A tryptophan on a β-strand marks this site on the target, a SnoaL-like domain-containing protein from Bacteroidota. Around it lie a pair of lysines, several hydrophobic side chains and an asparagine-rich helix, and the binder facing them is a nanobody. All structures and outcomes here come from a structural model, so they are plausible predictions that no experiment has checked.

Target sequence: MSPKELLIQFYESDIVNNLDLVEQFYHKDCELHWNSSKDFKILKYKDILDFFKNINNSYVSLRYEVSHLLEEGSYVTSRHTVYARTIENDDEETPLAHYISIWEVKDNKLYRGYQMSQLTNDKAIQSNSFSEIKV

Starting nanobody: QVQLQESGGGLVQPGGSLRLSCAASGFISSFDPMSWVRQAPGEGREWVSSIFWPFDFTYYADSVKGRFTIARDNVKNTLYLLMDSLKSDDTAVYYCARVGPRYLDSDSWGQGTQVTVSS

Residues are numbered sequentially along each chain, not by an antibody scheme. The tryptophan is target W34, and the lysines are K38 and K41. At the start, CDR1 lies against W34 and K41, CDR2 stretches from K38 to target Y59 and E88, and CDR3 meets the end of the helix at target N57 and S58.

## Variant 1: V99L

Enlarging this CDR3 valine to leucine is predicted to be harmful. V99 only grazes target N57, and with leucine the model cannot place the nanobody reliably. So marginal a contact does not explain the loss.

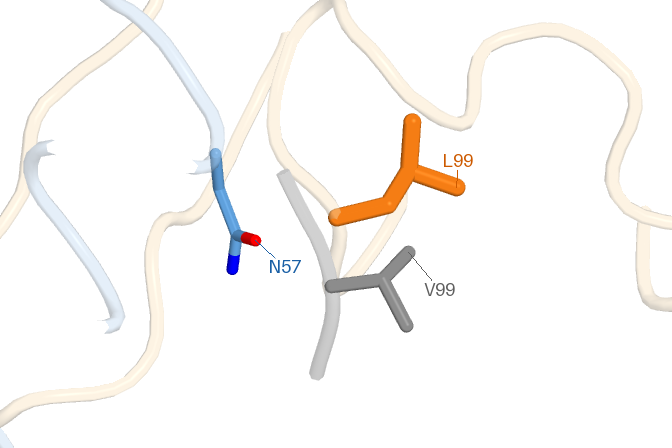
V99L beside target N57, with the old side chain in gray, the new one in orange and the target in blue. Dashes in these pictures mark polar contacts in a single prediction; the text goes by what most predictions agree on, which may be fewer bonds.

## Variant 2: Y103L

With Y103L, also in CDR3, computed binding goes down. The tyrosine rests against target N57 and hydrogen-bonds to it through the backbone. The leucine variant has no dependable pose to inspect, but a flat ring may cover an asparagine amide better than a branched aliphatic group can.

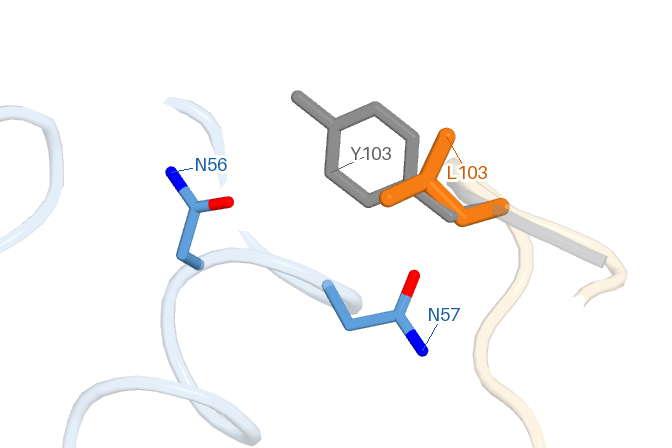
Y103L with target N56 and N57.

## Variant 3: F31W and D32Q

The CDR1 pair F31W and D32Q comes out behind in the prediction. F31 sits among target W34, K41, L43 and F51, with a backbone hydrogen bond to target N54, which D32 only brushes. The mutated nanobody finds no convincing placement. An indole may be too large for that cluster, although the two mutations cannot be judged separately.

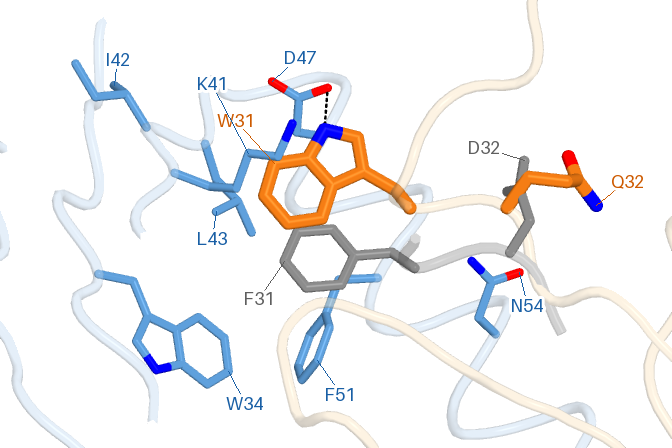
F31W and D32Q amid target residues including W34, K41, L43, F51 and N54.

## Variant 4: F57W

A nanobody carrying F57W in CDR2 is predicted to bind more weakly. The phenylalanine lies against target Y59, T86 and T94, while the tryptophan leaves the complex poorly defined. Room for a larger ring may be lacking here.

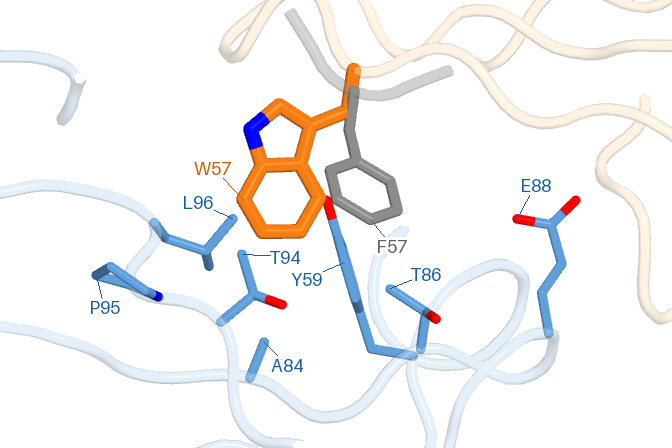
F57W with nearby target residues, including Y59, T86, T94 and L96.

## Variant 5: D56E

Lengthening the CDR2 aspartate to glutamate lowers computed binding, so the starting sequence is still the working design. D56 forms a salt bridge with target K38 and touches target L119. Glutamate keeps the charge yet yields no trustworthy pose, which suggests that side-chain length matters at this spot.

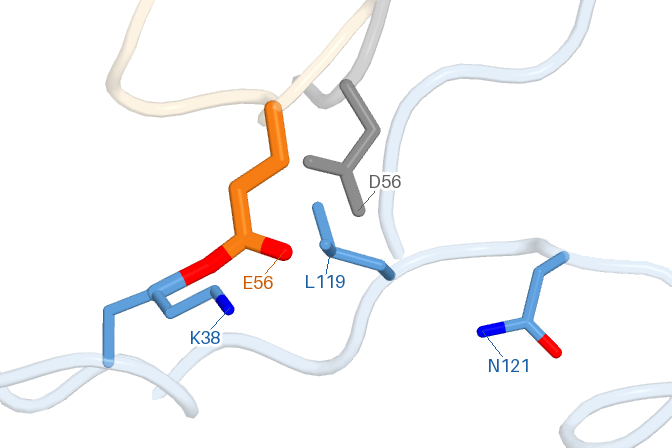
D56E with target K38, L119 and N121.

## Variant 6: P54E

P54E, in CDR2, is predicted to bind far more tightly and becomes the working design. The proline scarcely reaches target K38 and L119. Glutamate lies along target W34 and K38, hydrogen-bonds to S36 and forms a salt bridge with K41. It also approaches the like charge of target D39, a cost that the neighboring lysines presumably offset. Elsewhere, binder F52 gains contact with target S58, and binder F31 loses contact with W34.

The likely advantage is that both parts of the glutamate find a use: its methylenes cover nonpolar surface, and its carboxylate meets a hydroxyl and an amine.

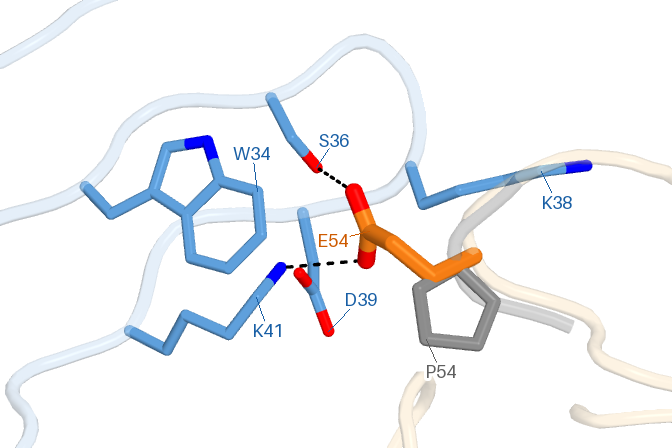
P54E among target W34, S36, K38, D39 and K41.

## Variant 7: D56P

Computed binding falls steeply with D56P in CDR2. Proline removes the side chain that pairs with target K38 and leans on L119, and the model no longer settles on a binding mode. It also restricts the backbone and lacks an amide hydrogen, so it may distort the loop that carries binder E54.

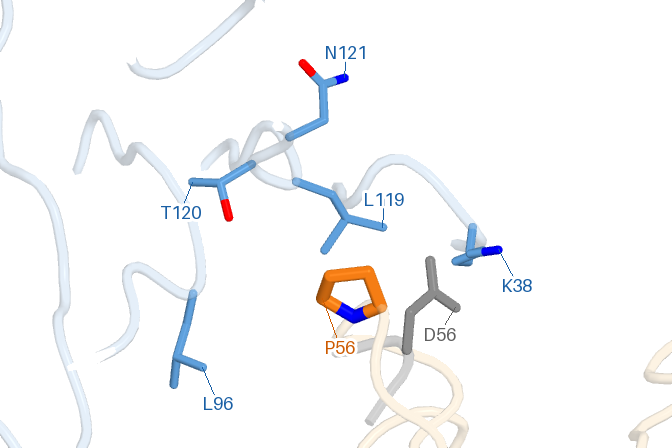
D56P with target K38, L96, L119, T120 and N121.

## Variant 8: F31L and D56N

Together, F31L in CDR1 and D56N in CDR2 come out ahead in the prediction, and both are carried forward. Leucine keeps the phenylalanine's contacts with target K41, L43 and F51 and the backbone bond to N54, and it restores contact with W34. Asparagine still touches target L119 and exchanges the salt bridge to K38 for a hydrogen bond.

Leucine may fit the hydrophobic cluster more neatly, while asparagine preserves the reach of aspartate without its charge. Either mutation, or both, could account for the gain.

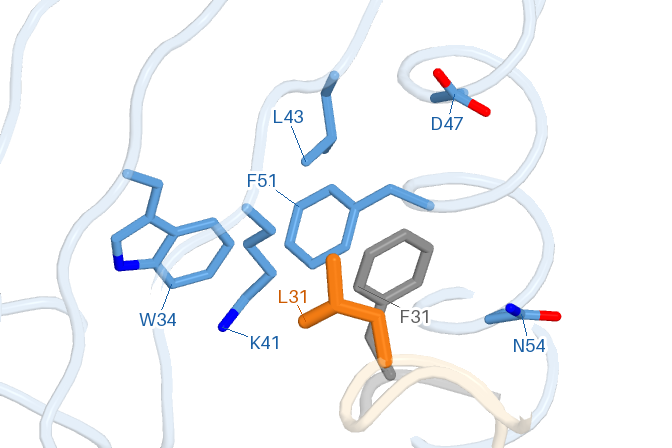
F31L with target W34, K41, L43, D47, F51 and N54.

## Variant 9: Y103M

Methionine in place of CDR3's Y103 is predicted to be harmful. The backbone hydrogen bond to target N57 survives, but the packing against that residue disappears. As with leucine, hydrophobicity alone seems a poor substitute for the ring.

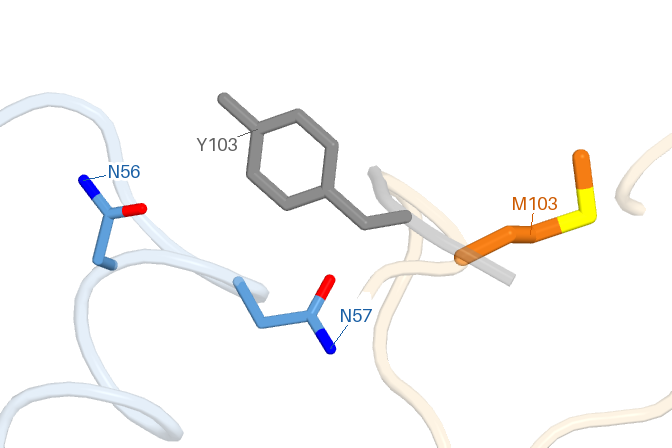
Y103M beside target N56 and N57.

## Variant 10: F57Q

The CDR2 mutation F57Q finishes far behind in the prediction. In the working design the phenylalanine touches target Y59, T86, T94 and L96, whereas glutamine just skims T94, and the whole nanobody shifts. Binder L31 leaves target W34 and K41 and picks up I55, Y59 and L96, while binder S30 loses its hydrogen bond to K41. A long, flexible polar side chain apparently fails to hold this part of CDR2 in place, with effects as far away as CDR1.

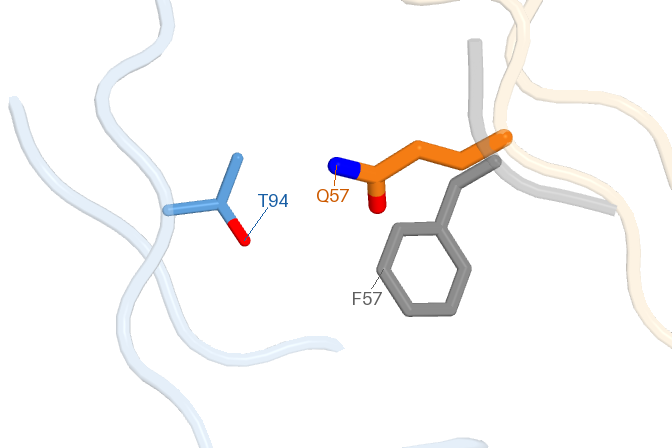
F57Q near target T94, with the old binder laid onto the new pose.

## Variant 11: Y103T

Computed binding goes down when Y103 in CDR3 becomes threonine. Like methionine, it keeps the backbone bond to target N57 and loses the packing. Branched, flexible and small polar replacements have now all trailed tyrosine, consistent with a preference for its broad, flat side chain.

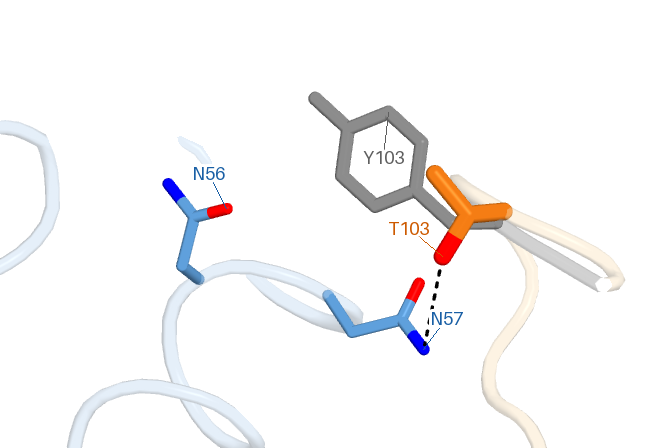
Y103T next to target N56 and N57.

## Variant 12: F57T

F57T in CDR2 is predicted to be helpful and joins the working design. Threonine gives up the ring's contacts with target T86, T94 and L96, but stays against target Y59 and adds a hydrogen bond to it. Binder F55 now reaches target W34, and framework K65 forms a salt bridge with target E88.

Given the glutamine result, polarity alone is unlikely to be the reason. Threonine holds its hydroxyl close to the backbone, which may secure the target tyrosine while letting neighboring residues settle in.

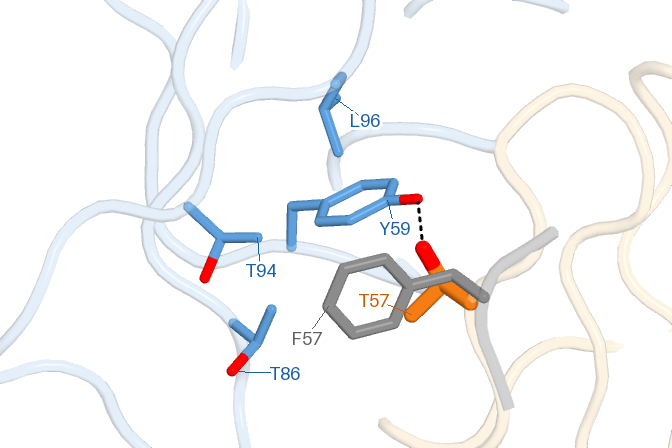
F57T with target Y59, T86, T94 and L96.

## Variant 13: Y59A

Trimming the binder's own Y59, in CDR2, to alanine is predicted to be harmless but brings no clear gain, so the tyrosine stays. It hydrogen-bonds to the backbone of target S58 and I87 and lies against T86, I87 and E88. Alanine retains only the E88 contact. Binder Y60 also loses its backbone bond to E88, while binder R102 gains contact with target N56. The contacts do not readily explain why losing so much costs so little.

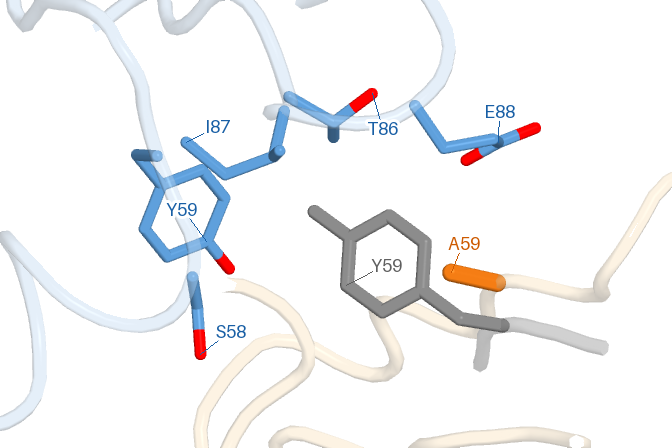
Binder Y59A with target S58, Y59, T86, I87 and E88.

## Variant 14: E54I

With E54I in CDR2, the nanobody is predicted to bind more weakly. Isoleucine still covers target W34 and K38, but it cannot hydrogen-bond to S36 or pair with K41. Binder F55 trades target A97 for F51, and binder Y59 loses its packing against target I87. The carboxylate's polar interactions therefore seem worth more than relief from the repulsion of target D39.

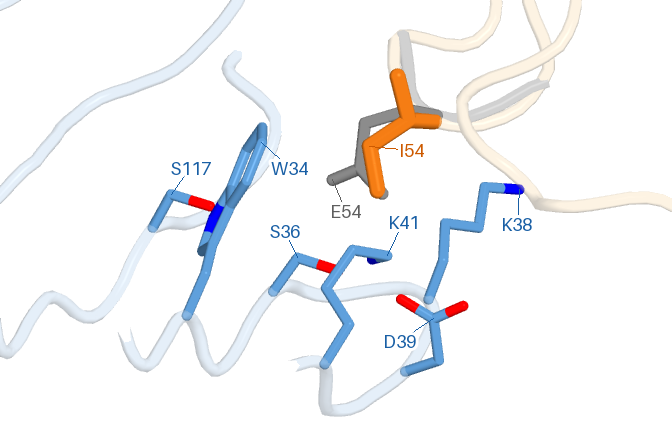
E54I among target W34, S36, K38, D39, K41 and S117.

## Variant 15: P101S

P101S in CDR3 sends computed binding sharply down. The proline sits against target S58, and the serine variant cannot be positioned with any certainty. Beyond its own contact, the ring may stiffen the loop so that the backbones of binder R102 and Y103 line up with target N57.

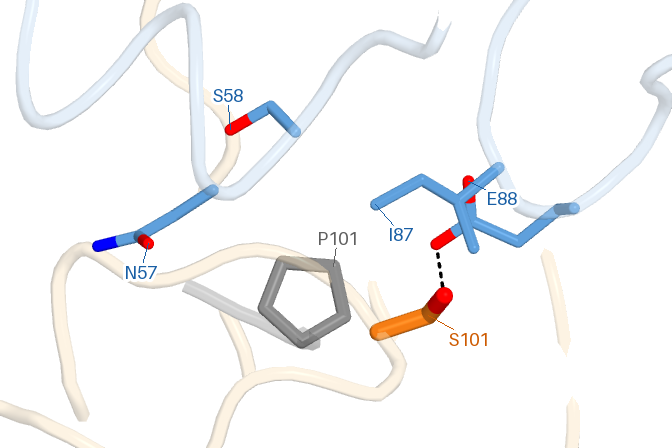
P101S with target N57, S58, I87 and E88.

## The best design and what the target favors

The best design carries F31L, P54E, D56N and F57T. Its interface is modelled with confidence, and it is predicted to bind far more tightly than the start.

Final nanobody: QVQLQESGGGLVQPGGSLRLSCAASGFISSLDPMSWVRQAPGEGREWVSSIFWEFNTTYYADSVKGRFTIARDNVKNTLYLLMDSLKSDDTAVYYCARVGPRYLDSDSWGQGTQVTVSS

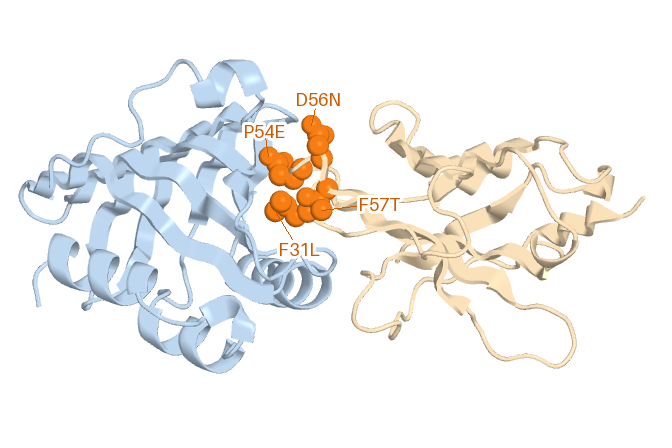
The final complex, with the target in pale blue, the binder in pale orange and the side chains changed by F31L, P54E, D56N and F57T as orange spheres.

Above all, the predictions favor glutamate at binder position 54, lying across target W34 to reach S36 and K41. Hydrophobic binder residues support it: L31 in the cluster of target W34, L43 and F51, F52 on the helix, and F55 against target W34, Y59 and L96. Binder position 56 suits a short polar partner for target K38, and position 57 does best with threonine bonded to target Y59. In CDR3, the predictions favor keeping P101 and Y103 on either side of R102, against target N57 and S58. Binder Y59, although well connected, can give way to alanine.

The substitutions to avoid, by the same predictions, are glutamate or proline at binder position 56, tryptophan or glutamine at 57, leucine at 99, serine at 101, and leucine, methionine or threonine at 103. Tryptophan at 31 is disfavored at least when paired with glutamine at 32, and a nonpolar residue at 54 forgoes the polar partners that the target offers beside its tryptophan.